# A minibinder against a response regulator from Chryseobacterium oranimense

Target sequence: MEEPIERNEIVFLLADDHSIVRQGMAILIDEVVPNSKIYQTSSSQQIVEMIKANGVEIAVIDAHFPDGNSLHIIPLMKTAKPDIKILVFTGLEEELHVLKFIKAGASGYVSKLSEETEIRQAISDIVHKGEYFSPLSRNLMLQLVQIRI

Starting binder sequence: SLEEAIELLREIAGEDGKEQIEEFLEGYEELEEEMEEEGLDEEEREKRIARFFFRAYLSMRRANQ

Computed backbone of the complex, before any changes:
């Protein structure tokens, strides 16, 4: 005789200036993580306050907003909540951009050019493993580590 | 909204993306017919529409990379 354990609600923040992206990601998160609570913002300047106010555990953020660049916001997010997991979801694929976000404190990086199945995998991995990097990003990271070693 | 989605997709597709926009609009009409035949409630309709828009957005970004 065993009763179901009540699952904790996982709190997400989606930060992107396009409603299509926020609504689409919200649908994917709801499907991949059925017990999720999802907050949304179109403004990079609201991110840190919303993390504090709502107990955000996972933030999915675009790299670029009309009102700022997420690269500078990521350290502030980590200061506000040191154990927050940050998934960067953007159209930028340049090698230098990926490493900059990782060094700033990003937990994962997935491209908006990715197939939906990869985006779903990113959501699952950020929840269960605490990180995600696309095959391209992983290859770039490995190449750079090899060069430095 | 549909108008917001079309405007963003036109921006992504650029001047050369007329066929992509036409395909999006045709797919949306098909989606509306499907949803009406299935008798979806408003919440289900909104989810189907959001997914359709998102998939179109992703597909168009890949095609215009």
């Amino acid at each position: 005789m065993e009763e179901p354990i009540e699952r904790n609600e996982i709190v997400f923040l989606l930060a992107d200036d396009h409603s299509i992206v926020r609504q689409g990601m919200a649908i994917l998160i709801d499907e991949v993580v059925p017990n999720s609570k999802i907050y949304q913002t179109s403004s990079s300047q609201q991110i840190v306050e919303m993390i504090k106010a709502n107990g955000v555990e996972i933030a999915v953020i675009d790299a670029h907003f009309p009102d700022g660049n997420s690269l500078h916001i990521i350290p502030l997010m980590k200061t506000a909540k040191p154990d927050i997991k940050i998934l960067v979801f953007t159209g930028l694929e340049e090698e230098l951009h990926v490493l900059k976000f990782i060094k700033a404190g990003a937990s994962g990086y997935v491209s908006k050019l990715s197939e939906e199945t990869e985006i779903r995998q990113a959501i699952s991995d950020i929840v269960h493993k605490g990180e995600y990097f696309s095959p391209l990003s992983r290859n770039l990271m490995l190449q750079l580590v090899q060069i430095r070693i | 909204s549909l108008e917001e989605a079309i405007e963003l997709l036109r921006e992504i597709a650029g001047e050369d993306g007329k066929e992509q926009i036409e395909e999006f609009l045709e797919g949306y009409e098909e989606l509306e017919e499907e949803m009406e035949e299935e008798g979806l409630d408003e919440e289900e309709r909104e989810k189907r529409i959001a997914r359709f828009f998102f998939r179109a957005y992703l597909s168009m970004r890949r095609a215009n990379q």

All structures and outcomes described here were computed rather than measured, and real binding may differ.

## R51L/R55M

Given R51L/R55M, the model expected much weaker binding than for the starting design, which served as the first reference. Both arginines lay on the binder's third helix. Arg51 had packed against the target's Ile27 and formed a salt bridge with its Glu31, while Arg55 had paired with the target's Glu116. Leucine and methionine preserve hydrophobic bulk but carry no charge, and the variant could not be placed reliably on the target. At least one of the salt bridges probably mattered.

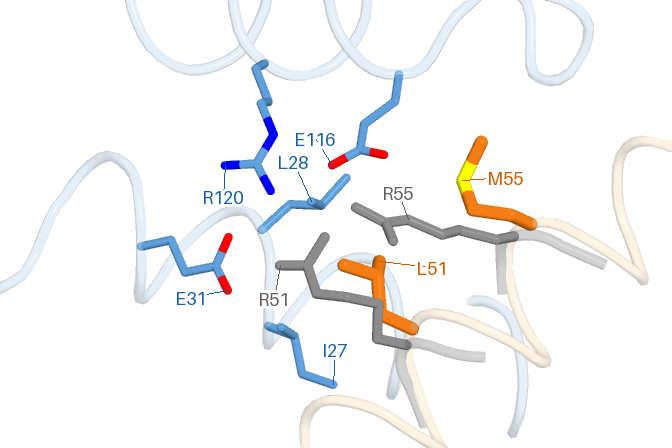
R51L/R55M is shown near the target's Ile27, Glu31 and Glu116, with old side chains in gray, new ones in orange and target residues in blue. Dashes in these pictures mark polar contacts in a single prediction; the text follows the consensus of the predictions, so the two can differ.

## A50D/F54T

The likely result of A50D/F54T was a large loss of affinity. On the third helix, Phe54 had rested against a broad nonpolar patch formed by the target's Val21, Gly24, Met25, Leu28 and Phe89, whereas Ala50 had only grazed the target's Gln23 and Ile27. No convincing complex emerged. Threonine is presumably too small to cover the patch, and aspartate may have added the cost of a charge beside Ile27.

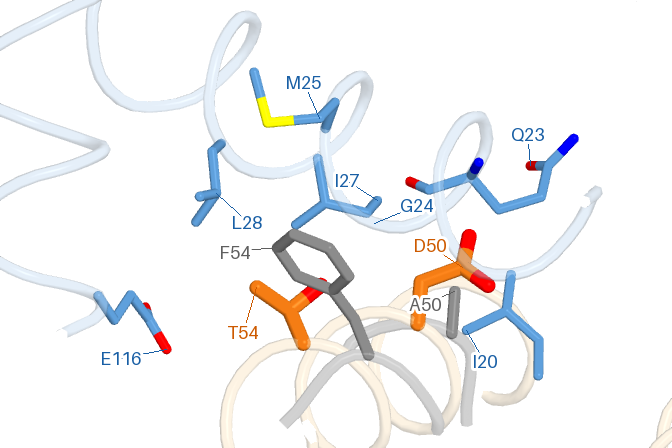
A50D/F54T is overlaid on the reference pose beside the target's Gln23, Gly24, Met25, Ile27 and Leu28.

## A50S

Predicted affinity for the A50S variant went up, and it became the reference. Like the alanine before it, Ser50 made only glancing contact with the target's Gln23 and Ile27. A small hydroxyl group may suit this partly polar margin, but no new hydrogen bond appeared, and the contacts left the gain unexplained.

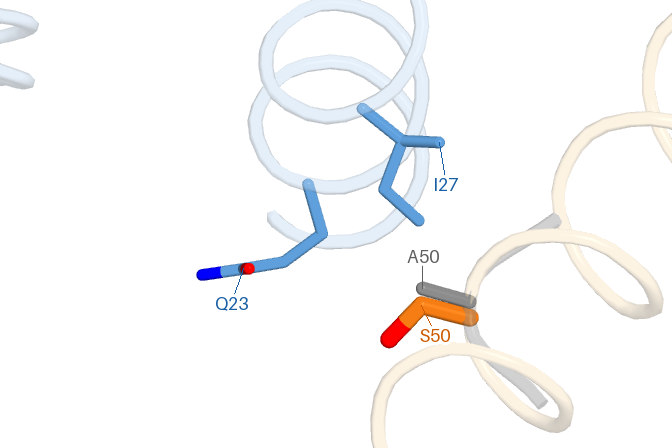
A50S is shown beside the target's Gln23 and Ile27.

## R55Y/L58F

Within the binder, the R55Y/L58F change sharply decreased predicted affinity, and the reference was kept. Arg55 had supplied the salt bridge to the target's Glu116, though it also lay near the like-charged Arg120 of the target. Leu58, one turn along the helix, had packed against the target's Ile119. With aromatic rings at both positions, the model found no dependable binding arrangement. Loss of the ion pair, crowding at position 58, or both could have been responsible.

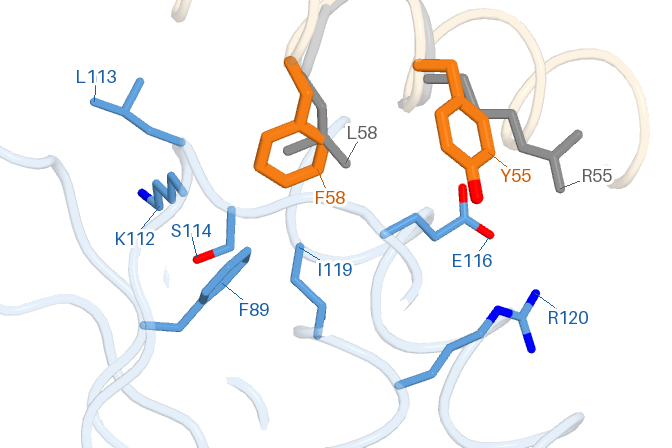
R55Y/L58F is overlaid on the reference pose near the target's Lys112, Glu116, Ile119 and Arg120.

## A5M/R62S

With A5M/R62S, the model expected diminished binding, so neither edit was retained. On the first helix, Met5 packed against the target's Ile20, which alanine had scarcely reached. The binder's Leu9 also gained contact with Ile20, while its Leu8 lost it, and its Arg51 no longer packed on the target's Ile27.

Near the end of the third helix, Arg62 had lain against the target's Leu113 and Glu115 and hydrogen-bonded to the backbone of Ser114. The much shorter serine only brushed Leu113. The added packing at one end of the interface apparently did not offset these losses.

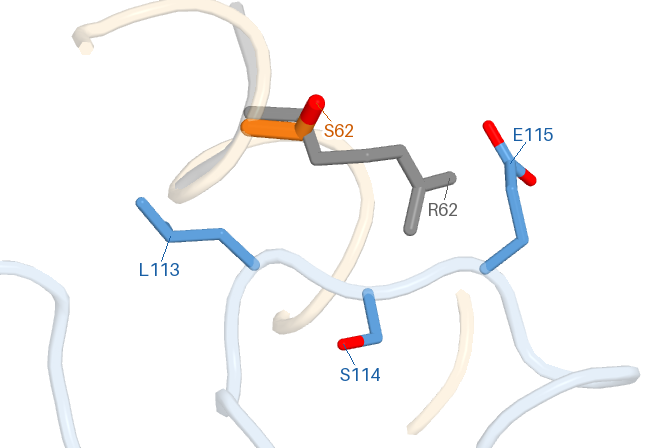
R62S is shown beside the target's Leu113, Ser114 and Glu115.

## A5W/F53M

A steep fall in affinity was the probable consequence of A5W/F53M, and the reference stood. Trp5 went well beyond alanine's light touch on the target's Ile20, packing against Ile20 and Gln23 and hydrogen-bonding to Ser19. On the third helix, Met53 kept the contact with Ile20 that phenylalanine had made. However, the binder's Leu8 lost its packing on Ile20, and its Lys47 lost that on the target's Ile27. The bulky indole may have displaced its neighbors, or the flexible methionine may have supported them less well than a ring.

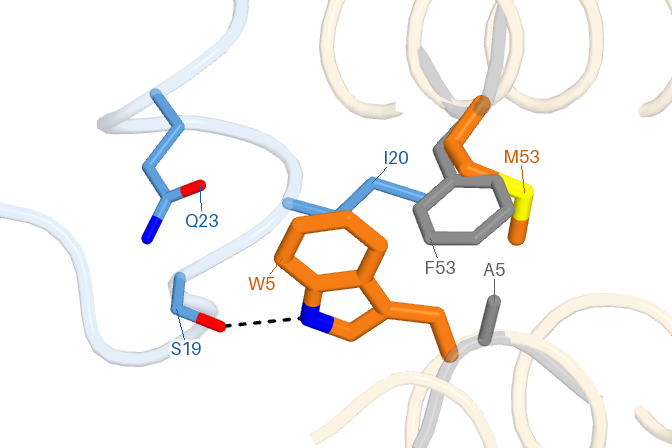
A5W/F53M is shown around the target's Ser19, Ile20 and Gln23.

## L8A/R51K

Predicted affinity for the L8A/R51K variant went down, and it was set aside. On the first helix, Ala8 still touched the target's His18 and Ile20, as leucine had. Lys51 preserved the packing on the target's Ile27 and the salt bridge with Glu31, but its charge lay close to the target's Arg120.

The binder's Glu4 and Glu11 gained hydrogen bonds to the target's Ser19 and His18, respectively, while its Leu58 lost contact with the target's Ile119. Repulsion and lost packing may have outweighed the new bonds, although the two edits could not be judged separately.

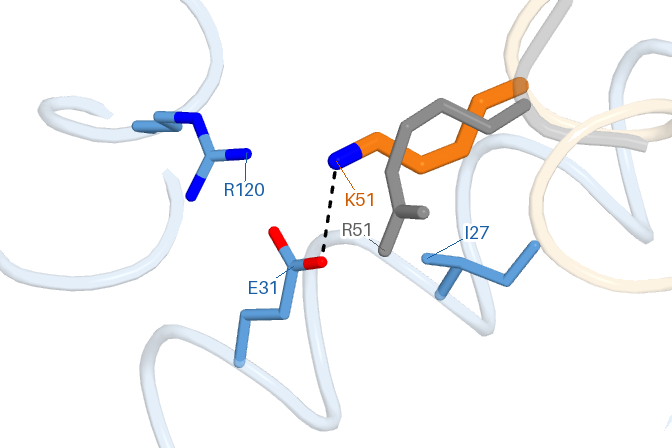
R51K is shown with the target's Ile27, Glu31 and Arg120.

## E4R/L8D

The E4R/L8D change in the binder's first helix decreased its modelled affinity and was not adopted. Glu4 had lightly touched the target's Ser19 and Ile20, whereas Arg4 made no lasting contact. Asp8 stayed against the target's His18 but gave up Ile20, a nonpolar side chain poorly matched to a carboxylate. The binder's Leu9 picked up packing on Ile20, and its Lys47 lost contact with the target's Ile27, suggesting a small shift in how the helices sat.

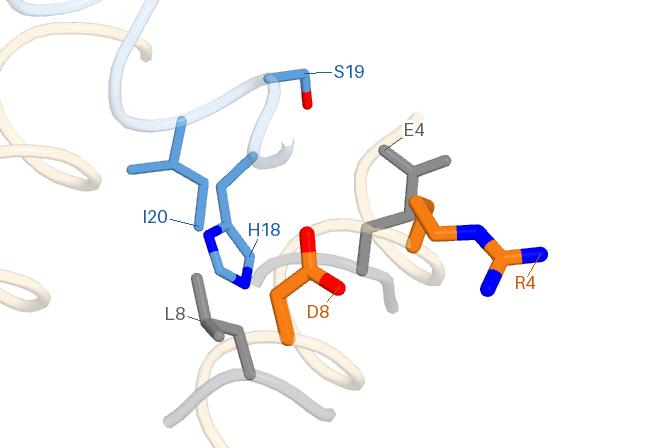
E4R/L8D is shown beside the target's His18, Ser19 and Ile20.

## F54M/R61M

Given F54M/R61M, the model expected greatly diminished binding, leaving the reference unchanged. Phe54 had covered the target's nonpolar patch, including Met25, Leu28 and Phe89. Arg61, farther along the third helix, had only skimmed the target's Gly91, Lys112 and Leu113. The variant had no well-defined position on the target. Because phenylalanine had made the more extensive contact, its replacement was the stronger suspect: methionine is hydrophobic but lacks a broad, rigid face.

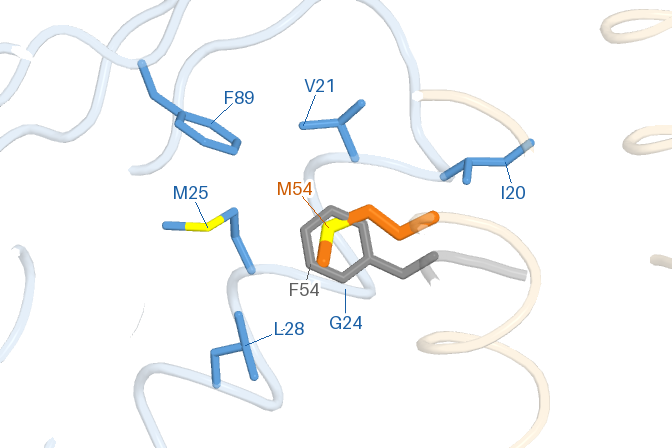
F54M is shown against the target's Val21, Gly24, Met25, Leu28 and Phe89.

## K47I/R61M

K47I/R61M probably brought a gain in affinity, and this variant became the reference. Ile47, on the third helix, packed against the target's Ile27 as lysine had, now with a wholly nonpolar side chain. Met61 packed against the target's Lys112, which arginine had hardly touched, and the binder's Tyr57 gained a hydrogen bond to the same lysine.

Removing a positive charge beside Lys112 plausibly allowed a closer fit, though either edit could have produced the gain. That Met61 was tolerated here also pointed to F54M as the main liability in the preceding variant.

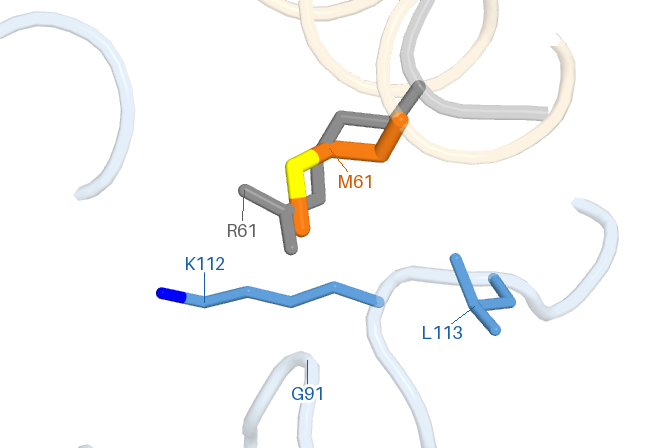
R61M is shown near the target's Gly91, Lys112 and Leu113.

## E4L/L58D

Predicted affinity for the E4L/L58D variant dropped steeply, and both edits were discarded. Glu4 had been at the fringe of the interface, near the target's Ser19 and Ile20, while Leu58 had packed against the target's Lys112 and Ile119. The model could not settle on a bound arrangement. Although aspartate might seem a partner for lysine, it removed the nonpolar surface facing Ile119 and would be costly to bury, making it the likelier cause.

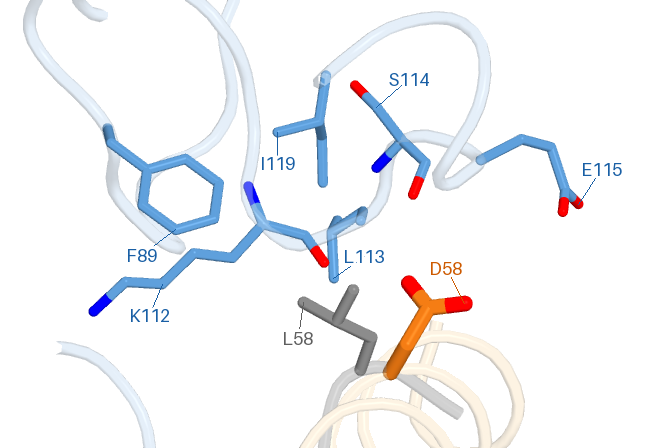
L58D is overlaid on the reference pose among the target's Phe89, Lys112 and Ile119.

## R51Q/R62Y

Within the binder, R51Q/R62Y greatly decreased computed affinity, and the reference was retained. No reliable complex was obtained. Glutamine could not reproduce the salt bridge from Arg51 to the target's Glu31. Tyrosine might in principle cover the target's Leu113, but it lacks the flexible reach with which Arg62 had also bonded to the backbone of Ser114. Either loss could have loosened the third helix from the target.

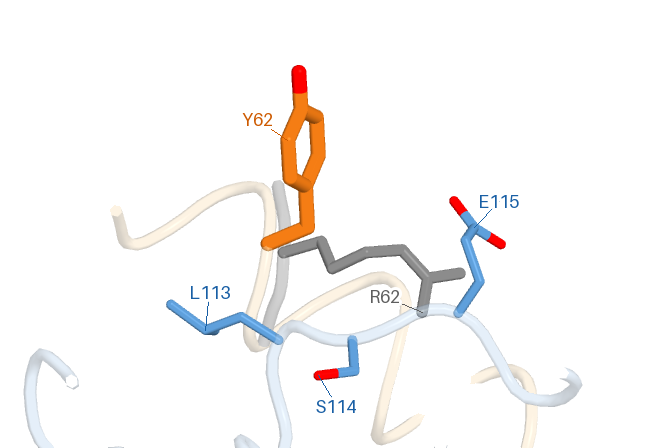
R62Y is overlaid on the reference pose beside the target's Leu113, Ser114 and Glu115.

## L58V

Given L58V alone, the model expected far weaker binding, and leucine was kept. Leu58 had reached the target's Lys112 and Ile119, but with valine there was no credible docked structure. Valine is shorter, branches close to the backbone and is less favorable in a helix. Since it is also nonpolar, the result suggested that this position required a particular length and shape as well as hydrophobicity.

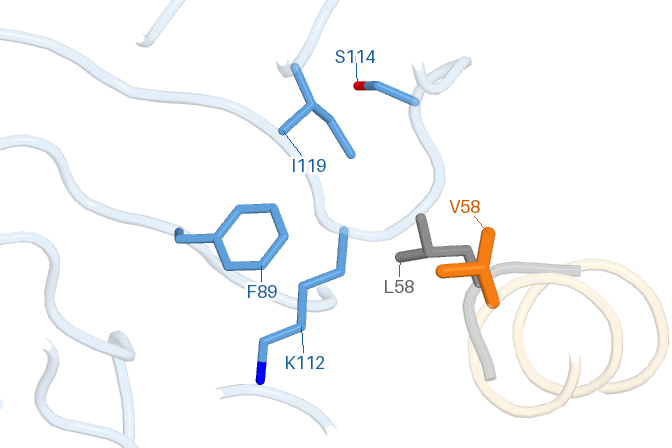
L58V is shown near the target's Phe89, Lys112, Ser114 and Ile119.

## E4M/M61V

The likely effect of E4M/M61V was a loss of affinity, so the reference remained. Met4 merely grazed the target's Ser19, offering nothing evident over glutamate. Val61 gave up methionine's packing on the target's Lys112 and only brushed Leu113. The binder's Arg62 gained a hydrogen bond to the backbone of that leucine, but its Leu58 lost contact with the target's Ile119. Valine was probably too short to maintain the packing at this end of the helix.

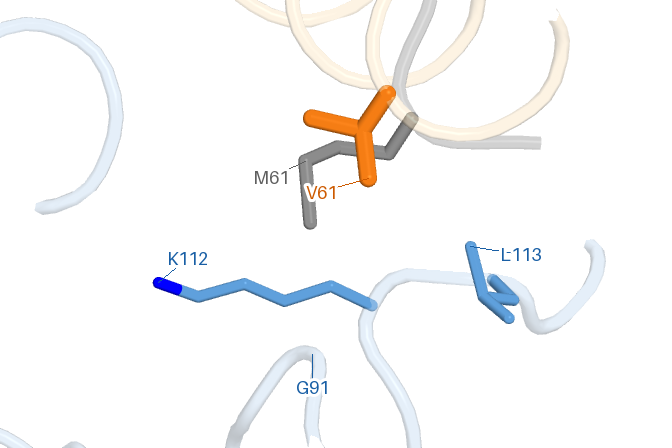
M61V is shown near the target's Gly91, Lys112 and Leu113.

## I47L

Predicted affinity for the I47L variant stayed about the same, and the reference kept its isoleucine. Both side chains packed against the target's Ile27. Unlike position 58, this site appeared indifferent to where an aliphatic side chain branched, at least between these two isomers.

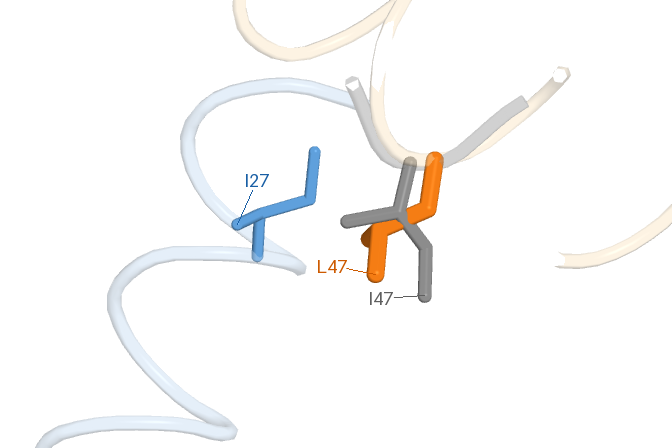
I47L is shown against the target's Ile27.

## R51E

The R51E change in the binder greatly decreased its predicted affinity and was rejected. Arg51 had packed on the target's Ile27 and paired with Glu31. Glutamate would set one negative charge against another, and the model gave no trustworthy placement for the variant. This single edit supported the inference from R51L/R55M and R51Q/R62Y that the target's Glu31 favored a positive partner.

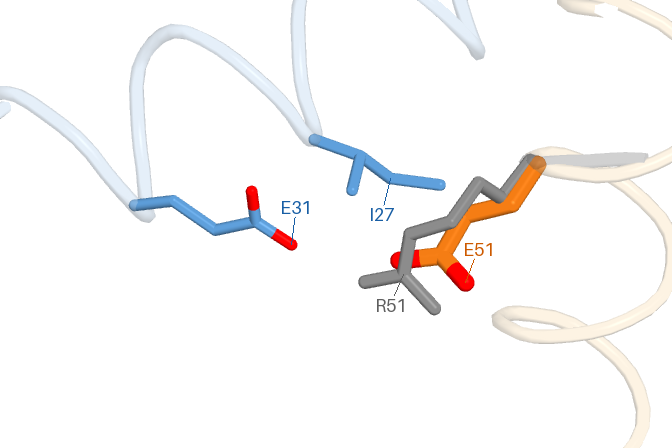
R51E is shown beside the target's Ile27 and Glu31.

## L8T/Q65H

With L8T/Q65H, the model expected improved binding, and the variant became the reference. Thr8 kept leucine's contacts with the target's His18 and Ile20, and the binder's Glu11 gained a hydrogen bond to His18. At the binder's C-terminus, His65 packed against the target's Leu113, as glutamine had.

Threonine may have left room for Glu11 while retaining a methyl group for Ile20. The same hydrogen bond had appeared in the less favorable L8A/R51K variant, however, so it was no guarantee of a gain, and His65 may also have contributed.

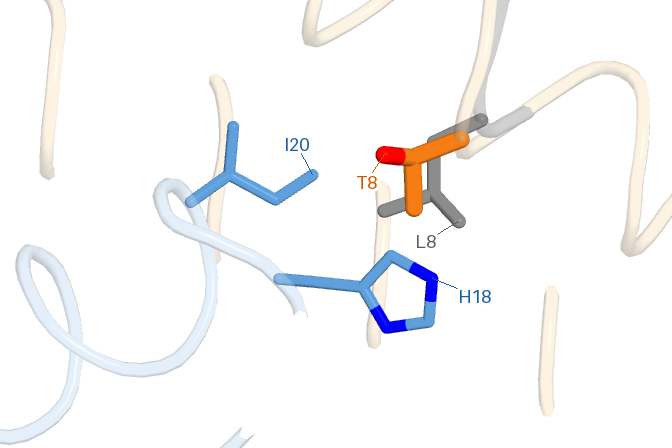
L8T is shown beside the target's His18 and Ile20.

## R51W/F53L

R51W/F53L probably caused a large loss of affinity, and neither edit was carried forward. Trp51 packed broadly against the target's Ile27, Leu28, Glu31 and Arg120, and it replaced arginine's salt bridge to Glu31 with a hydrogen bond. Leu53 still touched the target's Ile20, as phenylalanine had.

Meanwhile, the binder's Phe54 lost contact with the target's Leu28, and the bond between the binder's Glu11 and the target's His18 disappeared. Tryptophan seemed to have gained its surface at the expense of an ion pair and a neighbor's packing, though losing the ring at position 53 may also have hurt.

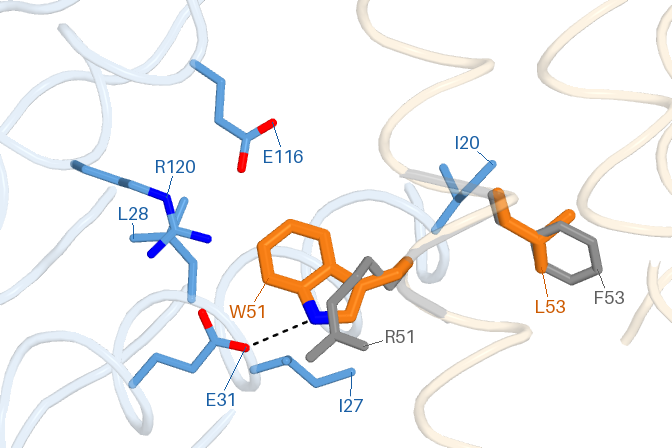
R51W/F53L is shown with the target's Ile20, Ile27, Leu28, Glu31 and Arg120.

## L58Y/R62F

Predicted affinity for the L58Y/R62F variant fell sharply, and the reference stood. Leu58 had fitted against the target's Lys112 and Ile119. Arg62 had packed on the target's Leu113, hydrogen-bonded to the backbone of Ser114 and formed a salt bridge with Glu115. No secure binding mode was found for the variant. Phenylalanine could make neither polar interaction, and tyrosine may have been too large for the space that leucine occupied.

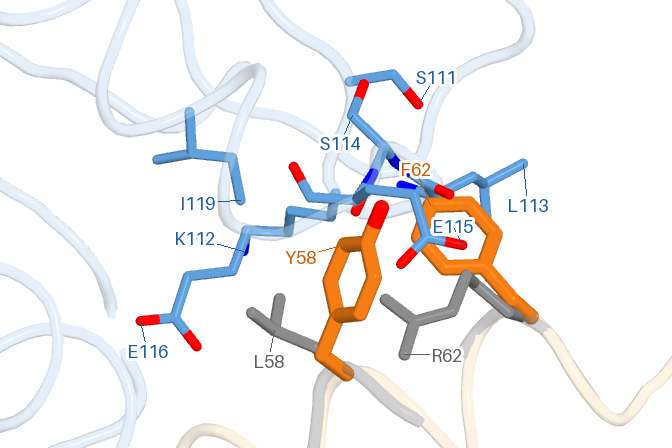
L58Y/R62F is overlaid on the reference pose along the target's Lys112, Leu113, Ser114, Glu115 and Ile119.

## The resulting design and the target's preferences

The best design overall carried L8T/K47I/A50S/R61M/Q65H. Its interface was modelled with confidence, and it was predicted to bind much more strongly than the starting design.

Final binder sequence: SLEEAIETLREIAGEDGKEQIEEFLEGYEELEEEMEEEGLDEEEREIRISRFFFRAYLSMMRANH

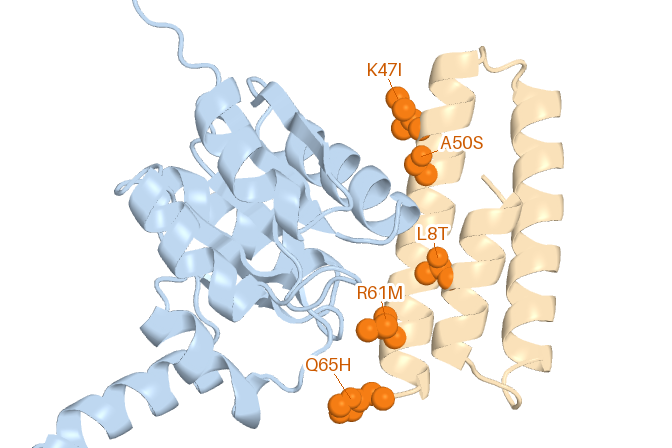
The final complex is shown with the target in pale blue, the binder in pale orange and the side chains that differ from the start as orange spheres.

The predictions favored a nonpolar core on the binder's third helix. Phe54 covered the target's Val21, Gly24, Met25, Leu28 and Phe89, and Leu58 fitted against its Lys112 and Ile119. The binder's Phe53 and Tyr57 lay on the target's Ile20, with the tyrosine also reaching Val21 and Lys112. Long, positive side chains flanked this core, as Arg51, Arg55 and Arg62 paired with the target's Glu31, Glu116 and Glu115, respectively. Every variant that replaced one of these arginines, Phe53, Phe54 or Leu58 was predicted to bind less well, although only positions 51 and 58 were tested alone.

The modelled gains came from modest edits around the core. The favored binder had serine at position 50, isoleucine or leucine at 47 against the target's Ile27, methionine at 61 against the target's Lys112, and histidine at 65 against the target's Leu113. On the first helix it had threonine at 8, with Glu4 and Glu11 hydrogen-bonding to the target's Ser19 and His18. Apart from serine, the gains belonged to pairs of edits.

The predictions argued against placing a negative charge opposite the target's Glu31, against shortened, charged or aromatic replacements for the binder's Leu58, and against bulky side chains that gained contacts while their neighbors lost established ones.